How does a small helical protein grip a surface where greasy side chains sit among charges and exposed loop backbone? It has to cover the hydrocarbon without stranding polar groups. That was the problem set by a cnidarian restricted protein from Clytia hemisphaerica. Every structure and binding outcome here was calculated, and none was measured.

Target: ILIGDKLGSPTLPAEIPEDEFEMFLRLLKTFEPNLGGSILKRLYIKNNNTIPPVYSLQNITDVQLQDSTTTQKPSYKKWMTQTKQIHNLLHRAATIAREKQLMSDEITEKYLLS

Starting minibinder: SEKKRKRLLKKLKKAVKKLRKKLKKKGVSEKEIERKIKRIYDIFERADKKGIDIDIKVRFLKEAVDANDFEGVDMLLNYFALAAQ

Predicted starting complex, target first:
């Protein structure tokens, strides 16, 4: 499957199963430590009320988009940058998981399609 | 408050009107423009009915339209649709 380099309309998944999300965090910490995979937790919060648990994409709020050290209002540009970074992190982590045969092509496809 | 809500809906309508004009100038088909506008209103109506504050969503949409960032408009709409409770 060829994945184009064109800017598309990236779509963040609404939910990520717990096992997949935690694998992505481990893979990014191990293989891409400079990307700061912990940023994924800025937009994804674990929901233990489902079986199995999932990490759910959060609604935009002023609090989610603010640095804890500033009082500046969230901006569109900052939101766009963070969203693109998170999409790229998920894409990179899914690529690593596929390359290492830790996830099937069927499962990784939802993260690799734009 | 109801007053704030009405102001935000008015701002949304203005942003959509501006988006329509800009997409027409870019050569986007009327069918595609109307589909995008319908999607915008569907997303914002759903959020409004659930009591979700739309202030940030309206502001970000306006900022993207003002900047001619049409890819950013699509990204916002995908996010708003997927992040809905």
């Amino acid at each position: 499957i060829l994945i184009g380099d064109k800017l598309g309309s990236p779509t963040l998944p609404a939910e990520i199963p717990e096992d997949e999300f935690e694998m992505f965090l481990r893979l990014l910490k191990t293989f891409e430590p400079n990307l700061g995979g912990s940023i994924l937790k800025r937009l994804y919060i674990k929901n233990n009320n489902t079986i199995p648990p999932v990490y759910s994409l959060q609604n935009i709020t002023d609090v989610q988009l603010q640095d804890s050290t500033t009082t500046q209002k969230p901006s569109y540009k900052k939101w766009m940058t963070q969203t693109k970074q998170i999409h790229n992190l998920l894409h990179r982590a899914a690529t690593i998981a596929r390359e290492k045969q830790l996830m099937s092509d069927e499962i990784t496809e939802k993260y690799l399609l734009s | 408050s109801e007053k704030k809500r009405k102001r935000l809906l008015k701002k949304l309508k203005k942003a959509v009107k501006k988006l329509r004009k800009k997409l027409k100038k870019k050569g986007v088909s009327e069918k595609e423009i109307e589909r995008k506008i319908k999607r915008i209103y569907d997303i914002f109506e759903r959020a409004d009915k659930k009591g979700i504050d739309i202030d940030i969503k309206v502001r970000f949409l306006k900022e993207a339209v003002d900047a001619n960032d049409f890819e950013g408009v699509d990204m916002l709409l995908n996010y708003f649709a997927l992040a809905a409770q």

Target residues are labelled as such, and all others are the binder's. Initially, Phe60 in helix 3 lay against target Pro74, Ser75, Tyr76 and Trp79, while Met75, Leu76 and Tyr79 in helix 4 extended the patch. Each mutant was compared with its parent, the best design up to that point.

Ile52Gly/Phe60Asn/Asp69Glu was predicted to impair binding severely. No reliable complex emerged. Replacing Phe60's ring with a small amide plausibly left the target's aromatics uncovered, though Asp69, which had hydrogen-bonded to target Tyr76, changed too.

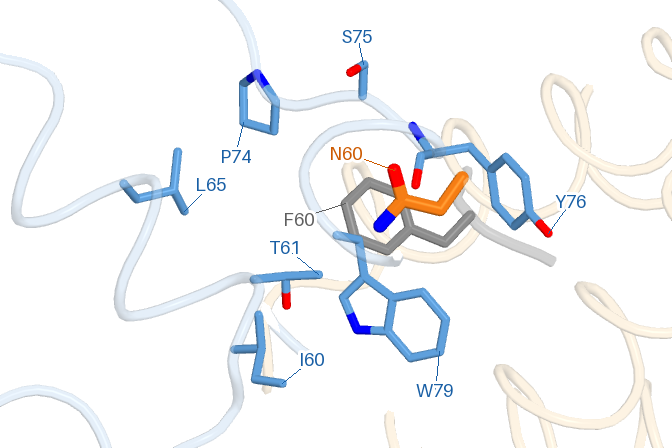
Phe60Asn near target Pro74, Tyr76 and Trp79, with the old side chain gray, the new one orange and the target's residues blue. These views use one predicted model apiece and draw its polar contacts as dashes; the description keeps to bonds found in a majority of the models.

Ala64Ser/Asp69Glu/Glu71Gln was predicted to impair binding. Its placement was uncertain, so causes are guesses: serine added polarity where Ala64 had met target Tyr76, glutamate lengthened that tyrosine's hydrogen-bond partner, and glutamine removed a charge near target Lys84.

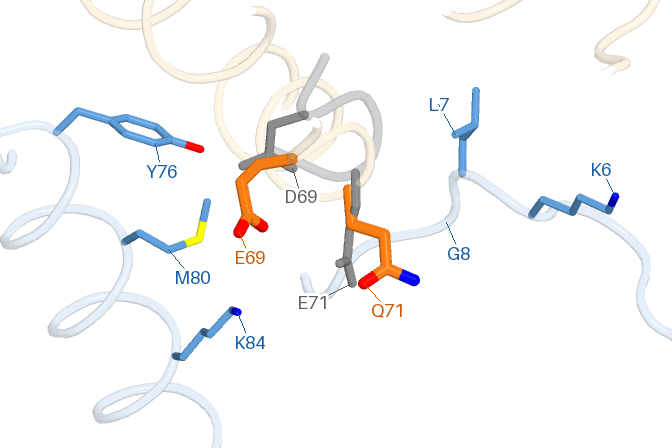
Glu71Gln and Asp69Glu with target Tyr76, Met80 and Lys84.

Arg59Ile/Gln85Glu left predicted binding about the same, and the parent stayed. Isoleucine gave up Arg59's hydrogen bond to the backbone of target Pro74, suggesting that bond was dispensable. Position 85 engaged nothing consistently in either form.

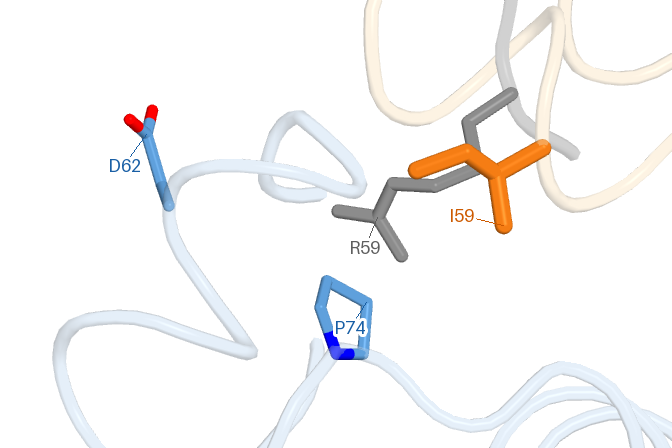
Arg59Ile beside target Asp62 and Pro74.

With Glu63Leu/Glu71Pro, predicted binding deteriorated sharply. The binder could not be placed convincingly. Glu63 had rested against target Tyr76, and leucine offered no polar tip there, while proline may have disturbed the beginning of helix 4.

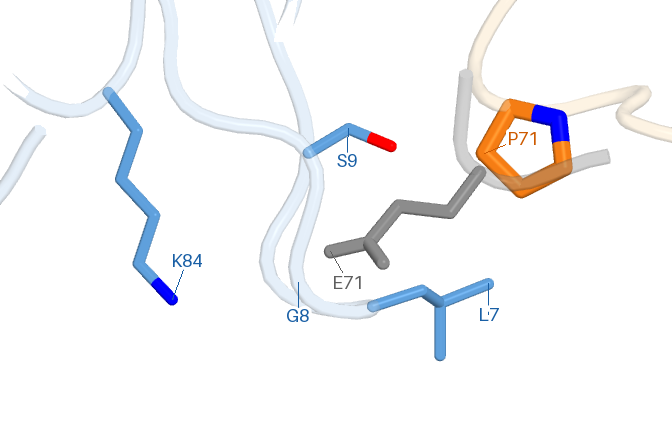
Glu71Pro near target Leu7, Gly8, Ser9 and Lys84.

Phe60Leu/Ala64Leu/Glu71Asp was also predicted to impair binding greatly, yielding no trustworthy structure. Phe60 and Ala64 had both touched target Tyr76, so shrinking one and enlarging the other may have spoiled the fit around its ring.

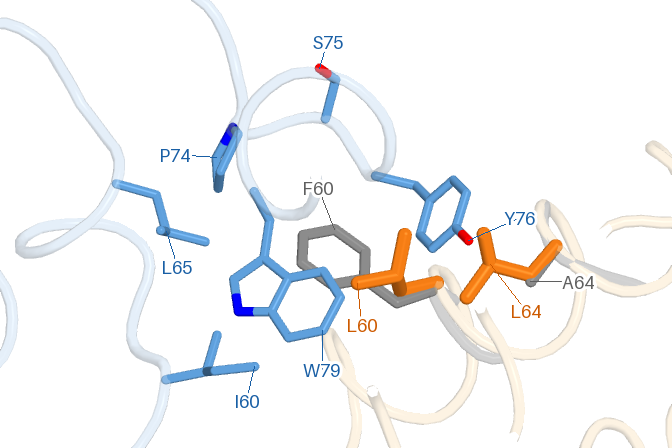
Phe60Leu and Ala64Leu, overlaid on the parent's pose, around target Tyr76 and Trp79.

For Arg59Phe/Asp69Trp, the prediction was much weaker binding. The arrangement was unresolved. Since losing Arg59 had been tolerated before, suspicion fell on the bulky tryptophan, which replaced the carboxylate bonded to target Tyr76, although phenylalanine could have contributed.

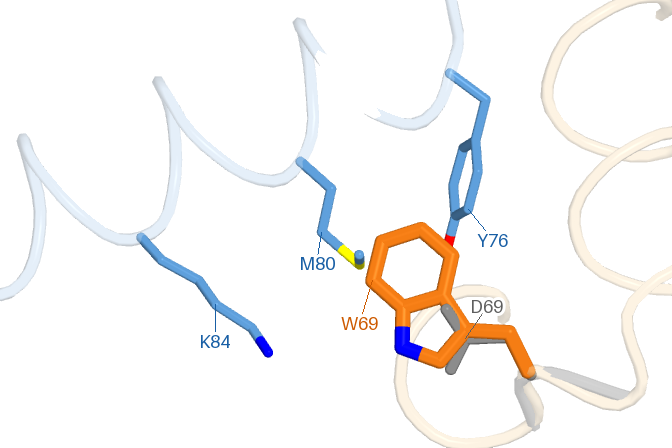
Asp69Trp, overlaid on the parent's pose, with target Tyr76, Met80 and Lys84.

Phe70Tyr/Gly72Ala was predicted to improve binding and became the parent. Gly72 had only grazed target Tyr76, whereas alanine's methyl met both it and target Met80. Alanine also favors helices more than glycine does. Tyr70 reached target Ile3, which Phe70 had not held. The binder shifted, bringing Leu23 to that isoleucine and Glu71 into a salt bridge with target Lys84, at the expense of some older hydrophobic contacts. Either edit could have driven the gain.

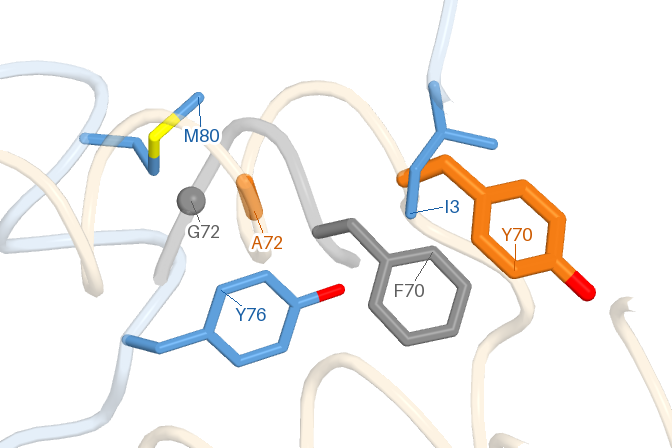
Gly72Ala and Phe70Tyr with target Ile3, Tyr76 and Met80.

Asp69Pro/Tyr70His/Leu76Phe brought a steep drop in predicted binding. No dependable model resulted. Proline could not reproduce Asp69's hydrogen bond, histidine offered target Ile3 a smaller, more polar ring, and phenylalanine may have crowded target Trp79.

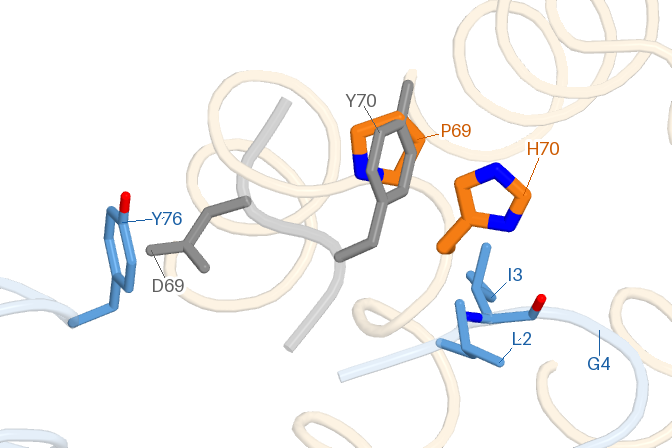
Tyr70His and Asp69Pro, overlaid on the parent's pose, near target Ile3 and Tyr76.

Leu76Gln/Tyr79Glu was predicted to impair binding. Gln76 still touched target Trp79, and Glu79 hydrogen-bonded to that residue and the backbone of target Ile60. However, Tyr79's contacts with target Thr11, Leu12 and Thr83 disappeared. The new bonds apparently did not repay the cost of stripping water from polar groups in a greasy patch.

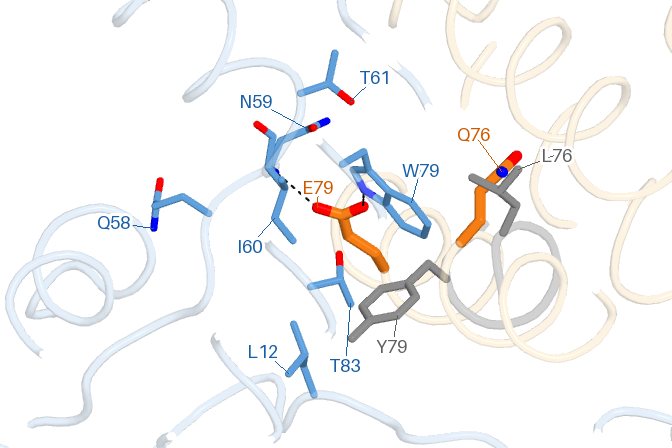
Tyr79Glu and Leu76Gln among target Leu12, Ile60, Trp79 and Thr83.

Asp53Ser/Glu63Gln improved predicted binding, and both edits were kept. Position 53 made no lasting contact either way. Gln63 retained glutamate's contact with target Tyr76 and added a hydrogen bond to its backbone. An amide can donate as well as accept, and is easier to bury than a charge, making this the likelier contributor. The binder moved again: Ile56 and Phe60 reached target Ile60, Asp74 bonded to the backbone of target Gly4, and Arg59 released target Lys73 and Pro74.

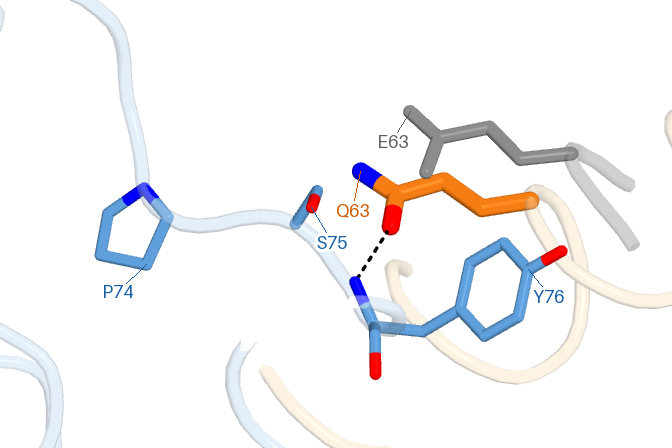
Glu63Gln beside target Pro74, Ser75 and Tyr76.

Leu9Phe/Lys57Arg/Asn68Arg was predicted to improve binding further and took over as parent. Lys57 had merely brushed target Asn59, while arginine's longer, donor-rich side chain hydrogen-bonded to it. Positions 9 and 68 stayed off the interface. Elsewhere, Lys36 and Arg39 settled against target Ile1, and Lys36 bonded to the backbone of target Leu2, gains that the edited residues' own contacts did not explain.

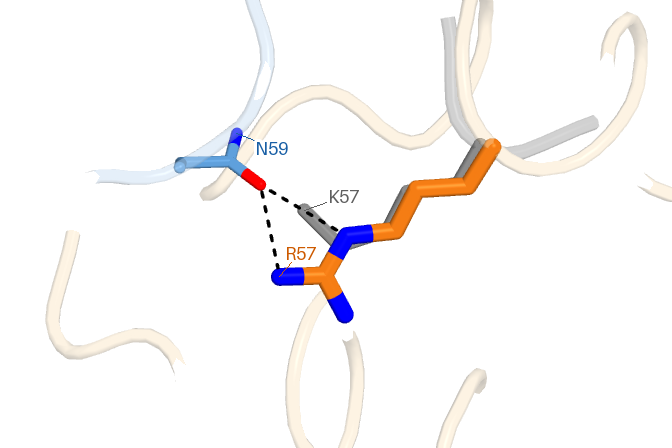
Lys57Arg beside target Asn59.

Phe60Leu/Gln63Asp weakened predicted binding. Leucine kept target Ile60, Ser75 and Tyr76 but lost Leu65, Pro74 and Trp79, as though too small for the space. The shorter aspartate still touched target Tyr76 but lacked glutamine's backbone hydrogen bond.

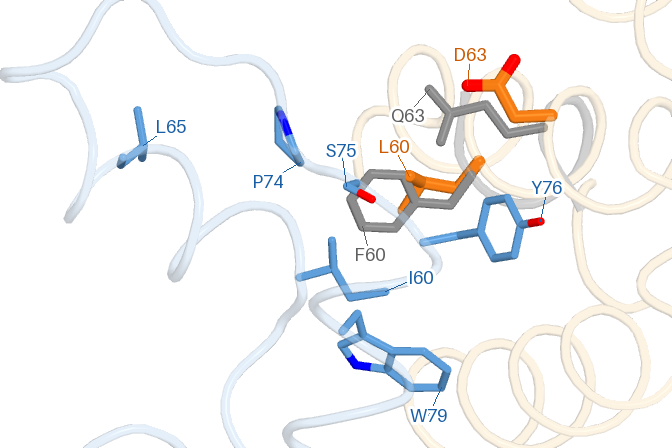
Phe60Leu and Gln63Asp among target Leu65, Pro74, Tyr76 and Trp79.

Lys26Arg/Leu82Pro was predicted to impair binding heavily. Despite keeping the charge, arginine lost Lys26's salt bridge with target Asp5. Leu82 had only skimmed target Leu12 and Ala14, but proline may have distorted the end of helix 4. Lys36 and Arg39 also let go of target Ile1.

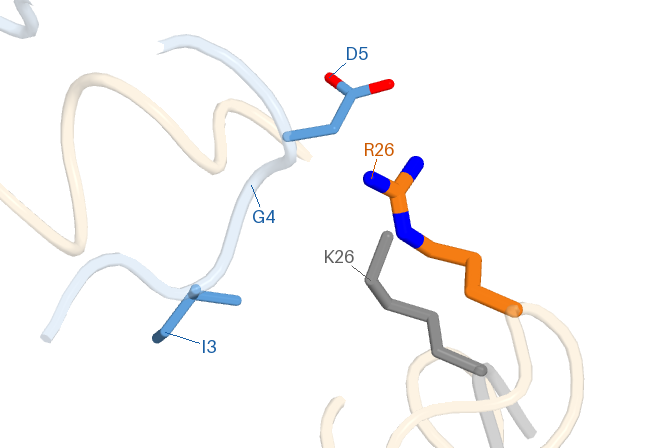
Lys26Arg near target Ile3, Gly4 and Asp5.

Under Ser53Ala/Leu77Tyr/Gln85Arg, predicted binding fell a long way. Leu77 had lain against target Ile1, which both the larger tyrosine and Arg39 now missed, suggesting a poor fit. The other edits lost only marginal contacts with target Asn59.

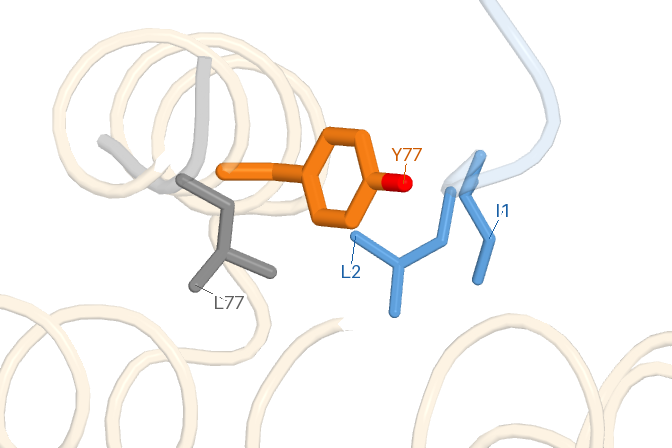
Leu77Tyr beside target Ile1 and Leu2.

Arg59Asp/Tyr70Phe was predicted to impair binding markedly. In this parent, Arg59 had formed a salt bridge with target Asp62, which aspartate would be expected to repel. Phe70 again failed to hold target Ile3, hinting that the hydroxyl mattered. The binder shifted, and Leu23, Lys26 and Lys36 lost their contacts with the target's N-terminal stretch.

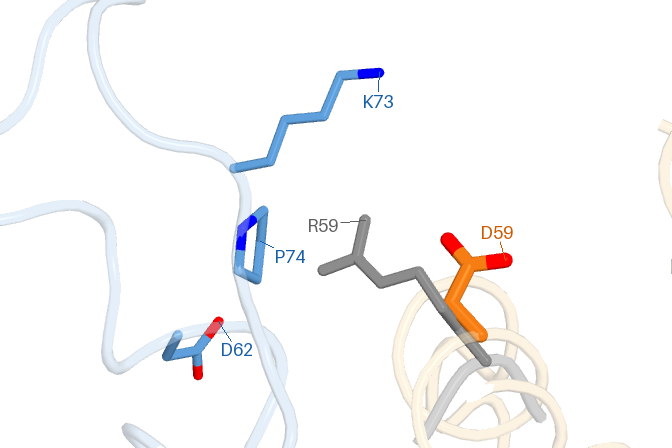
Arg59Asp near target Asp62, Lys73 and Pro74.

Asn78Ser/Ala84Met caused a large loss of predicted binding. The model gave no credible docking. Serine may have been too short to replace Asn78 against target Thr11, and methionine may have disrupted Ala84's backbone-to-backbone hydrogen bond with target Leu57.

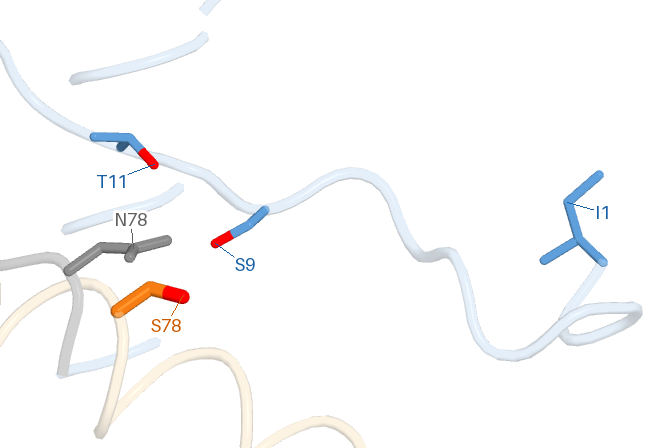
Asn78Ser near target Ile1, Ser9 and Thr11.

The best design therefore carried Leu9Phe/Asp53Ser/Lys57Arg/Glu63Gln/Asn68Arg/Phe70Tyr/Gly72Ala. It was predicted to bind far better than the start, with a confidently modelled interface.

Final sequence: SEKKRKRLFKKLKKAVKKLRKKLKKKGVSEKEIERKIKRIYDIFERADKKGISIDIRVRFLKQAVDARDYEAVDMLLNYFALAAQ

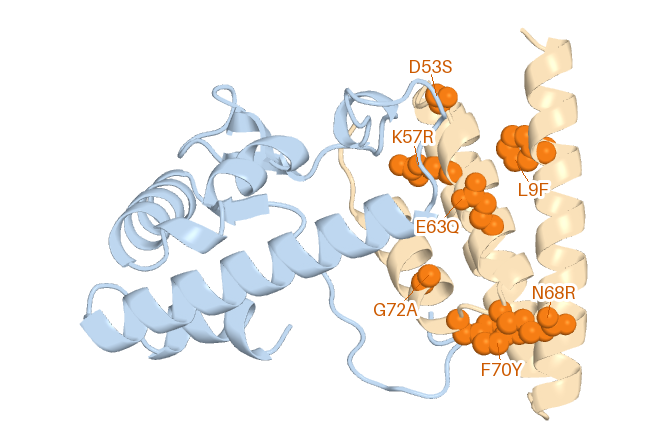
The final complex, with the target pale blue, the binder pale orange and side chains changed from the start as orange spheres.

Because edits came in groups, individual preferences remain inferences. The predictions favored a hydrophobic core around target Ile60, Tyr76, Trp79 and Met80: aromatics at binder positions 60 and 79, aliphatic Met75 and Leu76, and small alanines at 64 and 72. They also favored holding the target's N-terminal stretch with Leu23, Tyr70 and Leu77, supported by Lys36 and Asp74 bonding to its backbone.

Around the rim, they favored polar groups of the right reach: Gln63 and Asp69 for target Tyr76, Arg57 for target Asn59, and Lys26, Arg59 and Glu71 opposite target Asp5, Asp62 and Lys84, respectively. The changes to avoid, by these predictions, were shrinking Phe60, making the core polar, adding bulk at 64, 69 or 77, facing target Asp62 with an acid, and putting proline in or just before helix 4.